Designing a small binder for the sheet edge of a Flavobacteriales esterase

The edge of a beta sheet offers backbone hydrogen bonds to any strand that can line up with it, but the side chains around it alternate in direction and mix greasy, polar and charged groups. A binder has to satisfy both patterns at once. Here the sheet belongs to an esterase from a Flavobacteriales bacterium, and the binder has 66 residues. All structures and effects on binding are computed, and none is measured.

The target sequence is: MRVKLKIPNFFHFETLMKVRVTDLNYGQHMGNDVFLSFAHESRVRYFKTIQMTERNFFGCPLIMVDSIVKYKSQAFLGDEIRIKISVVNCTSHGFQLFYLLKNNQTQIDVAYIQTSMVFYNYDNEKIMPFPKKFKDYLKIKN

The starting binder is: SRRRRMSREIYEYLEKNPQFREIMKEIKEAIKRGDVEVKRSPDDNRLVFYFDGYKIIFPHFLAILS

Backbone model:
């Protein structure tokens, strides 16, 4: 694909996750569908560090509206995956998360993941403005 | 319906992103060449595109564009 995911030069959070037997496919490597599950767990961990959840993120629910995974290399049972998260591409109603998945032992890139997150109100079924408090938070961290 | 309204509002938001537009164009080209595997996500009824070592999930209304 000519369009490429740009790796950010700054990351807001990182965590470690091991590849477990339940993550493997028949070929004994991490299943393609599992990468988004790792991304989901990692963003929940990130939000927890700033006392937020997907249901209440700076006062508003978040929804994930699209995702892109670029597979770089396979991961195997017992591999320790370092997942680094950056908040990127802030807009009027949302932002994107970039996830760098790297094998912590070999330092080889495993995957690049990007998810689009939108502020959404379930009661009135509308996308909502980007909260000022989150914008201010991001200015401090950069 | 409720899901259709949400999908349209989300699509309009995503269309403002130049990266999203370029990826969508590239997927349409790859579909014409027969280079894309397309599946429907069972959990949220979104389209899943497998193309060139990518997995890409877009809102359901993109099925109308192919």
């Amino acid at each position: 694909m000519r369009v490429k995911l740009k790796i950010p030069n700054f990351f807001h959070f990182e965590t470690l996750m091991k590849v477990r037997v339940t993550d493997l496919n028949y070929g004994q490597h991490m299943g393609n569908d599992v990468f988004l599950s790792f991304a989901h767990e990692s963003r929940v961990r990130y939000f927890k560090t700033i006392q937020m959840t997907e249901r209440n993120f700076f006062g508003c629910p978040l929804i994930m509206v699209d995702s892109i995974v670029k597979y770089k290399s396979q991961a195997f049972l017992g591999d320790e995956i370092r997942i680094k998260i950056s908040v990127v591409n802030c807009t009027s109603h949302g932002f994107q998360l970039f996830y760098l998945l790297k094998n912590n032992q070999t330092q080889i890139d495993v995957a690049y993941i990007q998810t689009s997150m939108v502020f959404y109100n379930y009661d009135n079924e509308k996308i909502m403005p980007f909260p000022k408090k989150f914008k201010d938070y991001l200015k401090i961290k950069n | 319906s409720r899901r259709r309204r949400m999908s349209r509002e989300i699509y309009e938001y995503l269309e403002k992103n130049p990266q999203f537009r370029e990826i969508m164009k590239e997927i349409k080209e790859a579909i014409k060449r027969g280079d894309v595997e397309v599946k429907r996500s069972p959990d949220d009824n979104r389209l899943v595109f497998y193309f060139d070592g990518y997995k890409i999930i877009f809102p359901h209304f993109l099925a109308i564009l192919s």

The binder's third strand pairs with the target strand that runs from Val65 to Tyr71. Its first helix lies near target Tyr120 and Ile127, and its second near the target's amino terminus. Each trial makes one or more swaps in the incumbent, the best design so far.

Trial 1 puts isoleucine in place of binder Tyr54, a third-strand residue resting against target Met1, Ile68 and Lys70. Predicted binding is stronger, and the variant becomes the incumbent. Ile54 keeps Met1 and Lys70 and exchanges Ile68 for Val3, while the binder's first helix gains contact with target Ile63 and Tyr122. The benefit may come from this resettling as much as from the branched side chain itself.

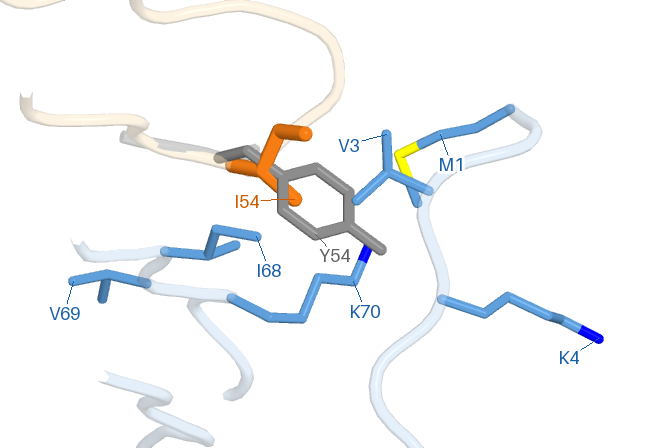
Isoleucine in place of Tyr54 near target Met1, Val3, Ile68 and Lys70, with the old side chain gray, the new one orange and target residues blue. Each close-up shows one of several predicted models, with close polar atoms joined by dashes; a bond that most other predictions lack is treated as absent in the text.

Trial 2 has tyrosine in place of Lys55 and threonine in place of Phe58, both on the third strand. The lysine forms a salt bridge with target Asp33 and touches Tyr71, and the phenylalanine lies against target Asp66. The pair is predicted to weaken binding sharply and is dropped. Tyr55 spreads over target Asn32, Leu36, Val69 and Tyr71 without the salt bridge, while Thr58 only grazes the target. Losing either the charge or the phenyl ring could be responsible.

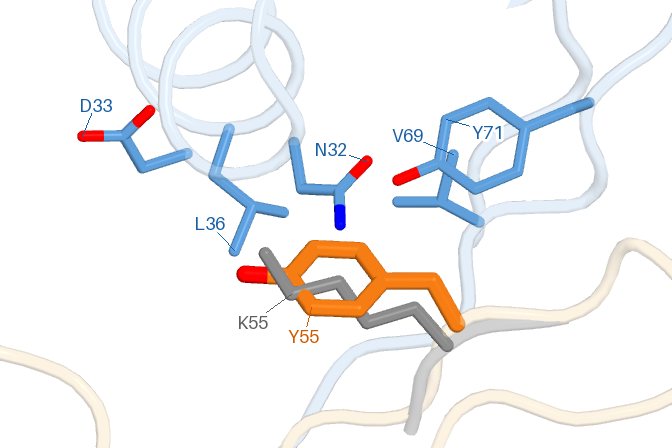
Tyrosine in place of Lys55, with target Asn32, Asp33, Leu36, Val69 and Tyr71.

Trial 3 tests histidine in place of Phe58, the ring beside target Asp66, on its own. This variant is a far poorer predicted binder, and no reliable binding arrangement emerges. A large nonpolar ring seems to be needed here, although its modest contact with the target does not explain so large an effect.

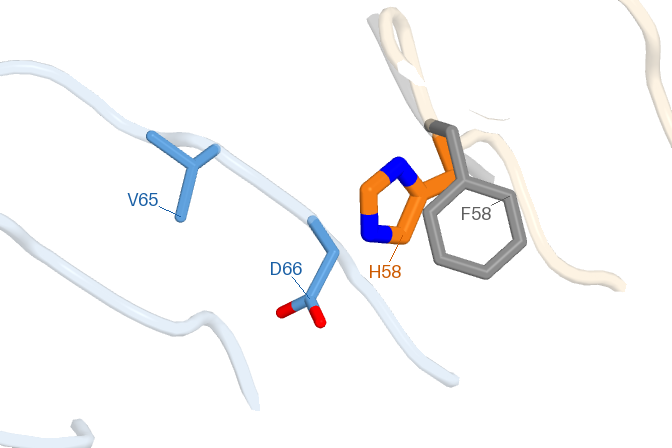
Histidine in place of Phe58, beside target Val65 and Asp66.

Trial 4 combines threonine in place of Gln19, which hydrogen-bonds from the second helix to target Gln96, with valine in place of Ile57, which touches target Leu36 and Ser67. Predicted binding is about the same, so the incumbent stays. Thr19 makes no lasting contact, while Val57 keeps Leu36 and the backbone bond to Ser67. The glutamine's hydrogen bond appears dispensable.

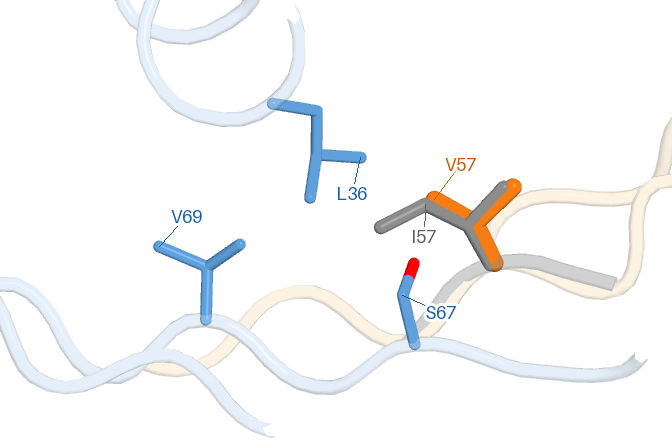
Valine in place of Ile57, with target Leu36, Ser67 and Val69.

Trial 5 brings alanine in place of Tyr13, lysine in place of Glu26 and tyrosine in place of Phe58. From the first helix, Tyr13 hydrogen-bonds to target Thr91 and covers His93, Val118 and Ile127. Glu26, on the second helix, meets target Arg2 and Val3, and Phe58 meets Asp66. The result is far inferior by the score, with no trustworthy model of the complex. Removing a ring, placing a positive charge beside an arginine and adding a hydroxyl at 58 are all plausible causes.

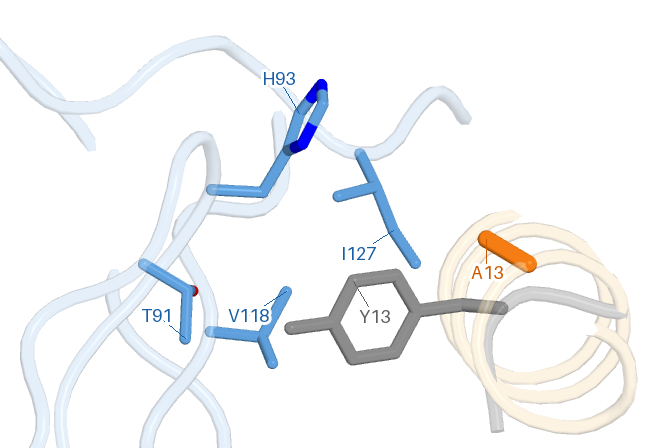
Alanine in place of Tyr13, laid onto the earlier design's pose, with target Thr91, His93, Val118 and Ile127.

Trial 6 sets arginine in place of Glu9, a first-helix contact for target Lys126 and Ile127, and phenylalanine in place of Pro59, which sits against target Met64 and Val65. Together they are predicted to diminish binding, and neither is kept. Phe59 adds a backbone bond to Val65, which proline cannot donate, but Arg9 only bonds to the backbone of target Glu125. Reversing the charge beside Lys126 may cost more than the strand gains.

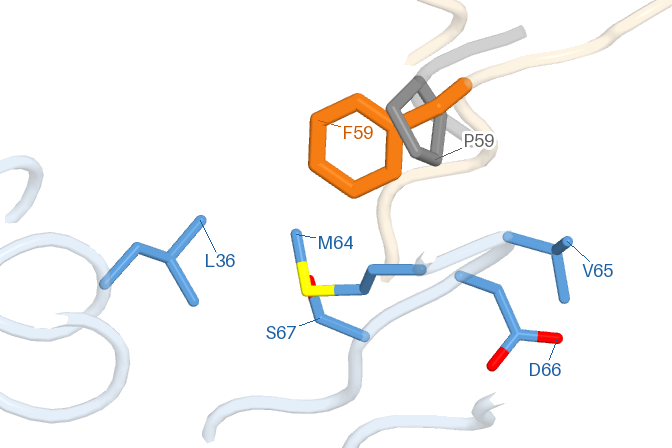
Phenylalanine in place of Pro59, with target Met64, Val65 and Asp66.

Trial 7 alters the first helix, with valine in place of Ile10 and phenylalanine in place of Leu14. The isoleucine contacts target Ile63 and Val65, and the leucine just brushes Val65 and Asp66. Predicted binding is much weaker, and the incumbent stands. Both new residues touch Val65, but Val10 falls short of Ile63. The shorter chain may leave a gap, or the new ring may crowd the helix.

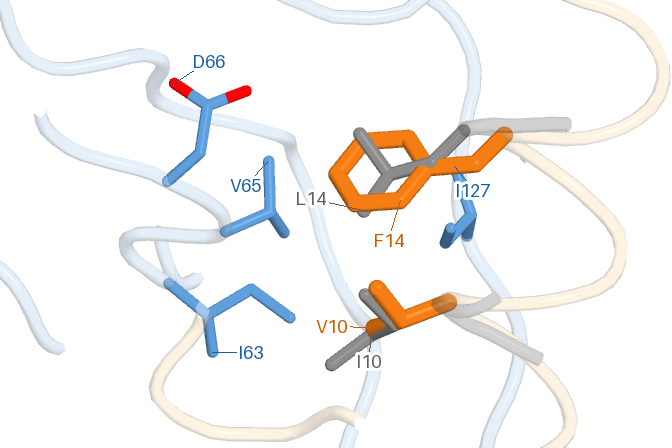
Valine in place of Ile10 and phenylalanine in place of Leu14, near target Ile63, Val65 and Asp66.

Trial 8 uses asparagine in place of Lys55, the partner of target Asp33 and Tyr71. Predicted binding is essentially unchanged, and the swap is not adopted. Asn55 touches target Asn32 and retains the backbone bond to Val69. The salt bridge therefore seems to add little, which points suspicion in trial 2 toward the bulky tyrosine or the loss of Phe58.

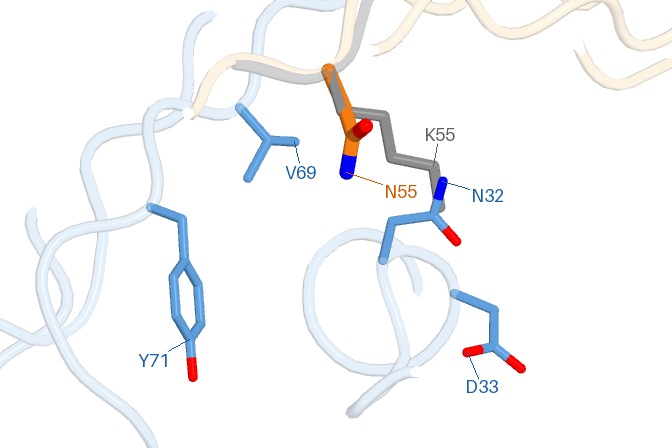
Asparagine in place of Lys55, with target Asn32, Asp33, Val69 and Tyr71.

Trial 9 puts glutamine in place of Glu29, a second-helix residue salt-bridged to target Arg2. The variant is level with the incumbent by the score and does not replace it. Gln29 has no steady partner on the target. Water probably competes well for this ion pair, making it cheap to lose.

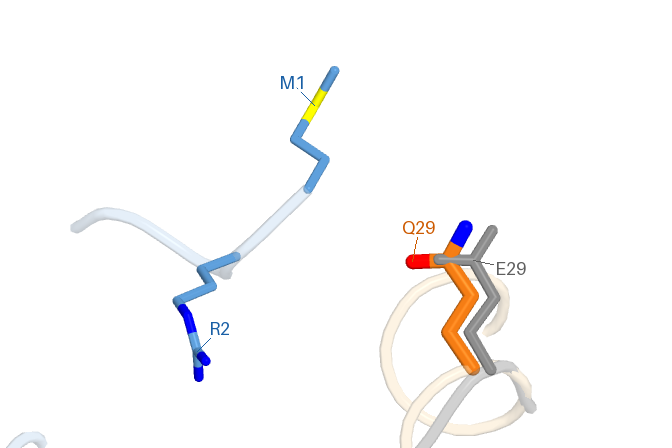
Glutamine in place of Glu29, near target Met1 and Arg2.

Trial 10 has leucine in place of Arg5, histidine in place of Lys55 and valine in place of Ile57. Arg5 pairs with target Glu125 from the first helix, Lys55 pairs with Asp33, and Ile57 touches Leu36 and Ser67. The set is predicted to diminish binding greatly and is discarded. Leu5 lets go of the target, His55 reaches target Leu36, Val69 and Tyr71, and Val57 keeps only its backbone bond. Since valine was tolerated in trial 4, the lost arginine or the ring at 55 is the likelier cause.

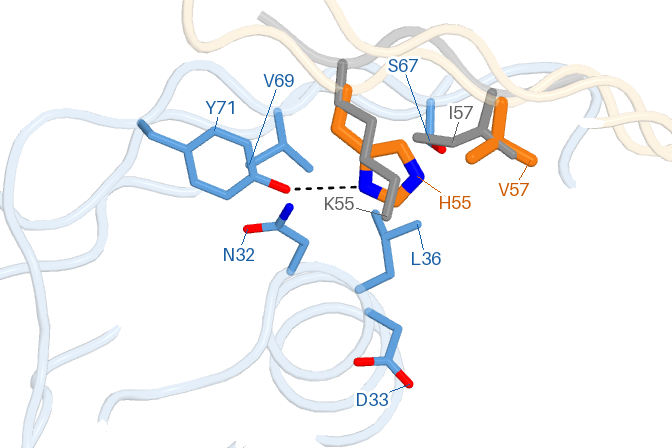
Histidine in place of Lys55 and valine in place of Ile57, with target Asp33, Leu36, Ser67, Val69 and Tyr71.

Trial 11 joins isoleucine in place of Tyr50, on the second strand, with leucine in place of Lys55. Both old residues touch target Tyr71, and the lysine also pairs with Asp33. These swaps are predicted to boost binding, and both enter the incumbent. Leu55 nestles among target Asn32, Val69 and Tyr71, while Ile50 skims Asn32. A midsized nonpolar chain plausibly suits this patch, though removing the neighboring tyrosine may share the credit.

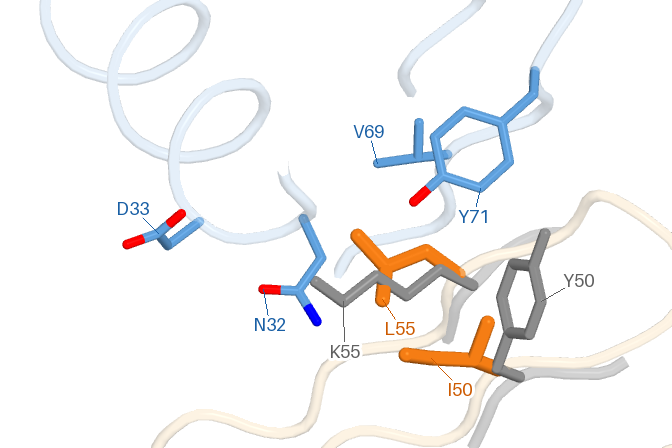
Leucine in place of Lys55 and isoleucine in place of Tyr50, with target Asn32, Asp33, Val69 and Tyr71.

Trial 12 tries glutamate in place of Gln19, which bonds to target Gln96, and aspartate in place of Glu26, which lies along target Met1, Arg2 and Val3. The variant is a poorer predicted binder and is set aside. Glu19 loses the hydrogen bond, and Asp26 holds the backbone of Arg2 and Val3 but leaves Met1. Losing that bond was harmless in trial 4, so the new charge at 19 or the shorter reach at 26 may matter more.

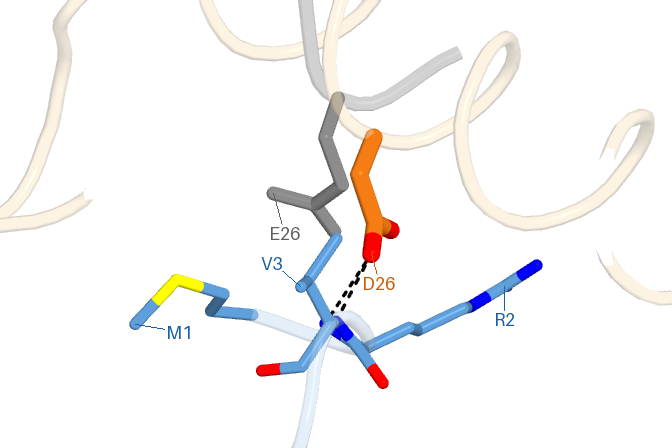
Aspartate in place of Glu26, with target Met1, Arg2 and Val3.

Trial 13 combines aspartate in place of Glu26, threonine in place of Val48 and tyrosine in place of Ile54. Glu26 lies along the target's first residues, Val48 on the second strand has no regular target contact, and Ile54 by now touches only target Val3. Superior by the score, this variant takes over as incumbent. Asp26 forms a salt bridge with target Arg2, Thr48 stays out of the interface, and Tyr54 regains target Met1, Ile68 and Lys70. No swap is isolated, but the reversal of trial 1 suggests that the preference at 54 depends on its surroundings.

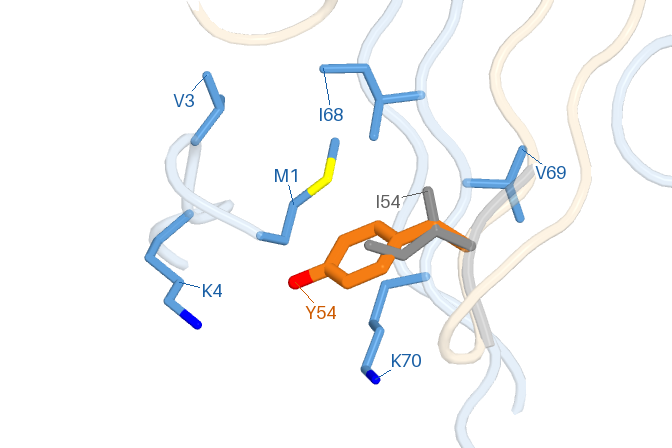
Tyrosine in place of Ile54, with target Met1, Val3, Ile68 and Lys70.

Trial 14 places tyrosine in place of Arg5, the partner of target Glu125, and glutamate in place of Lys25, which leans on target Arg2 from the second helix. Predicted binding is far weaker, so neither carries forward. Tyr5 turns to target Lys126, Glu25 hardly reaches Arg2, and binder Met6 loses target Ile63 and Tyr122. As in trial 10, removing Arg5 coincides with that loss, hinting that its salt bridge helps seat the first helix.

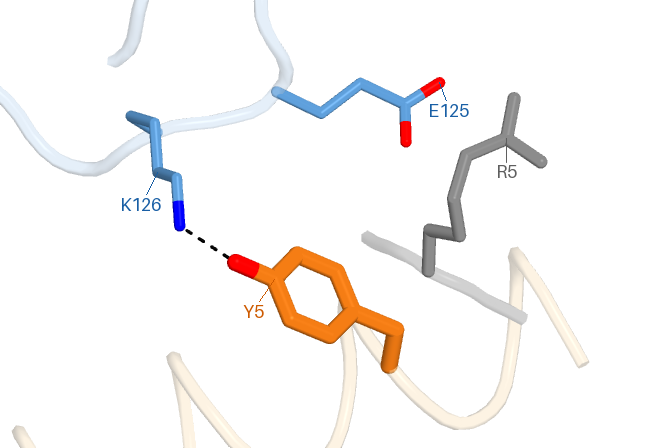
Tyrosine in place of Arg5, with target Glu125 and Lys126.

Trial 15 has glutamine in place of Met6 and isoleucine in place of Pro59. The methionine touches target Ile63, Tyr120 and Tyr122, and the proline touches Met64 and Val65. The pair is predicted to strengthen binding and becomes the incumbent. Gln6 keeps only Tyr120 and Ile59 makes slight contact, but the strand pairing slips by one residue. Binder Tyr54 now bonds to the backbone of target Tyr71, Ile56 to Val69, Phe58 to Ser67 and His60 to Val65, and binder Arg46 pairs with target Asp33. This new register, perhaps permitted by removing the proline, may explain the gain.

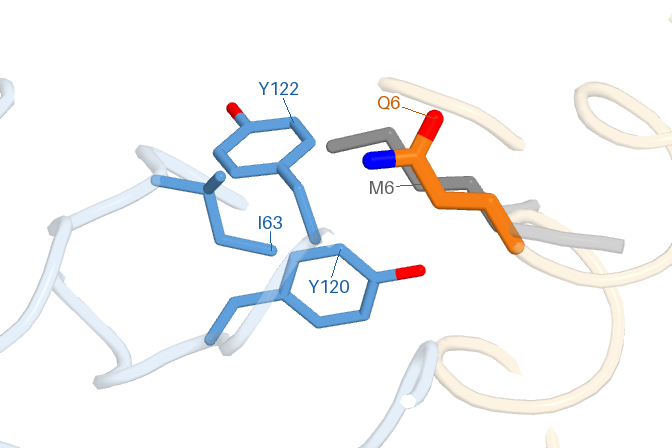
Glutamine in place of Met6, with target Ile63, Tyr120 and Tyr122.

Trial 16 brings leucine in place of Ile23, methionine in place of Ile56 and valine in place of Ile59. Ile23, on the second helix, lightly touches target Met1, Val3 and Ile68. Ile56 meets target Asn32 and pairs with Val69, and Ile59 grazes Val65 and Asp66. The variant is a much poorer predicted binder and is rejected. Leu23 remains peripheral, Met56 turns to Ile68, and Val59 bonds to the backbone of Val65. The strand has returned to its earlier register, a likely reason for the decline.

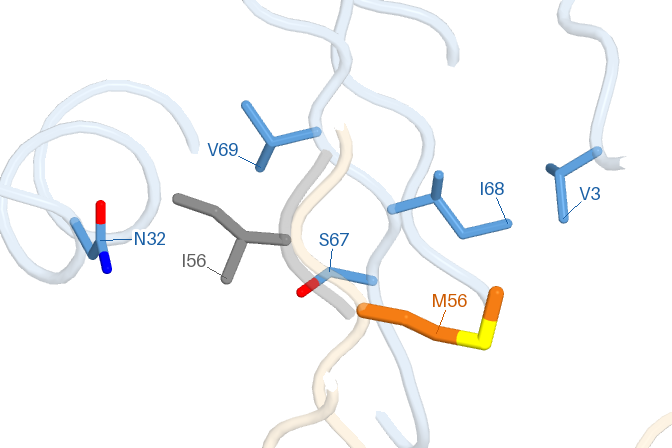
Methionine in place of Ile56, with target Asn32, Ile68 and Val69.

Trial 17 tests glutamate in place of Asp26, alanine in place of Val36 and proline in place of Phe61. Asp26 touches target Met1, and of the loop residues, Val36 has no steady target contact while Phe61 rests on target Ile63. The swaps are predicted to weaken binding greatly, leaving the incumbent in place. Glu26 gains a salt bridge to target Arg2, but neither Ala36 nor Pro61 holds the target. The binder shifts and its Tyr54 loses the backbone bond to target Tyr71. Phe61 may have been anchoring the end of the strand.

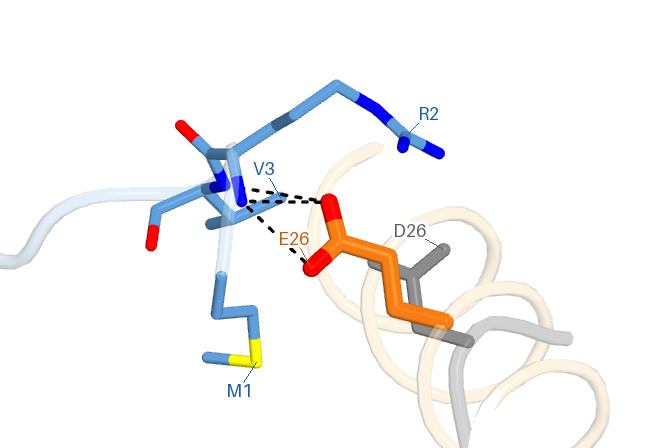
Glutamate in place of Asp26, with target Met1, Arg2 and Val3.

Trial 18 shortens side chains, with aspartate in place of Glu9, valine in place of Ile10 and valine in place of Ile57. Glu9 contacts target Lys126 and Ile127, Ile10 contacts Ile63 and Val65, and Ile57 now only skims the target around Ser67 and Ile68. The design is far inferior by the score and is not kept. Asp9 loses Lys126 and its bond to the Ile127 backbone, Val10 again misses Ile63, and Val57 pairs with Ser67 in the old register. Lost reach along the helix and the slipped strand could both contribute.

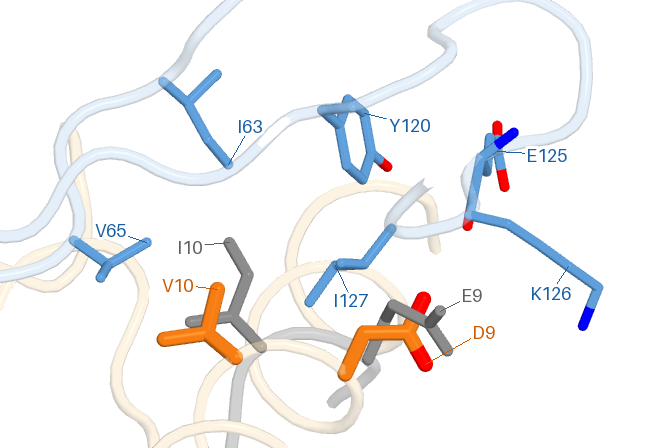
Aspartate in place of Glu9 and valine in place of Ile10, with target Ile63, Val65, Lys126 and Ile127.

Trial 19 sets asparagine in place of Gln6, which lies against target Tyr120, and threonine in place of Ile59, loosely beside target Val65 and Asp66. Predicted binding is much weaker, and the incumbent remains. Asn6 scarcely reaches Tyr120, while Thr59 hydrogen-bonds to the backbone of target Met64 and Val65. The binder moves, and its first helix loses the salt bridge to target Glu125 and the contact between binder Ile10 and target Ile63. The new bonds seem to favor a less productive placement.

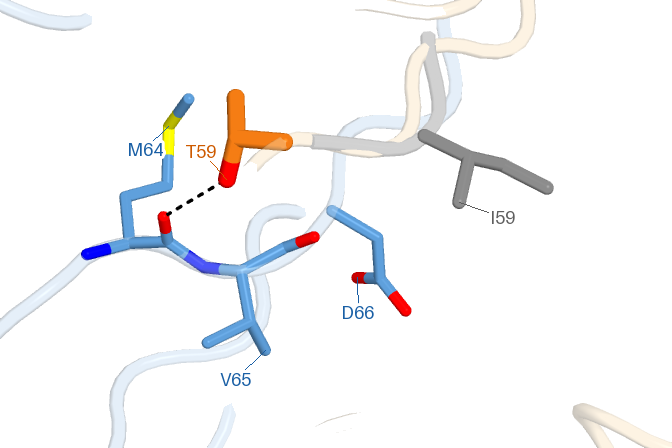
Threonine in place of Ile59, with the old binder laid onto the new pose, near target Met64, Val65 and Asp66.

The best design overall comes from trial 15. It is a far better predicted binder than the start, with a confidently modelled interface. It carries Gln6, Asp26, Thr48, Ile50, Leu55 and Ile59, and position 54 is back to tyrosine.

Its sequence is: SRRRRQSREIYEYLEKNPQFREIMKDIKEAIKRGDVEVKRSPDDNRLTFIFDGYLIIFIHFLAILS

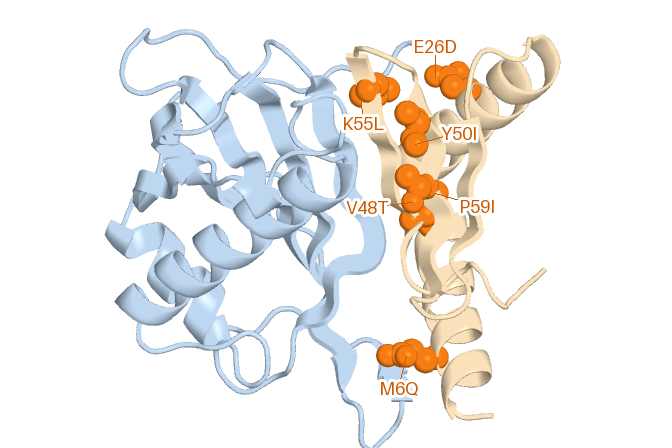
The whole final complex, with the target pale blue, the binder pale orange and side chains that differ from the start shown as orange spheres.

The predictions favor a binder whose third strand pairs with the target through positions 54, 56, 58 and 60. Position 58 appears to need phenylalanine, which ends up against target Asn32, Leu36 and Ser67. Nonpolar side chains suit its neighbors, with leucine at 55 against target Met1, Val3 and Lys70, isoleucine at 56 and 59, and phenylalanine at 61 against target Ile63. On the first helix, the favored designs keep Arg5 opposite target Glu125, a full-length Glu9 beside Lys126, Ile10 over Ile63 and Val65, and the Tyr13 ring over His93, Val118 and Ile127. Most of these preferences are inferred from grouped swaps.

The predictions argue against polar replacements for binder Phe58, shorter side chains at 9 and 10, and swaps that disturb the final strand register. The polar contacts of binder Gln19, Glu29 and the original Lys55 appear expendable, and extra hydrogen bonds do not improve predicted binding when they come with a displaced strand or helix.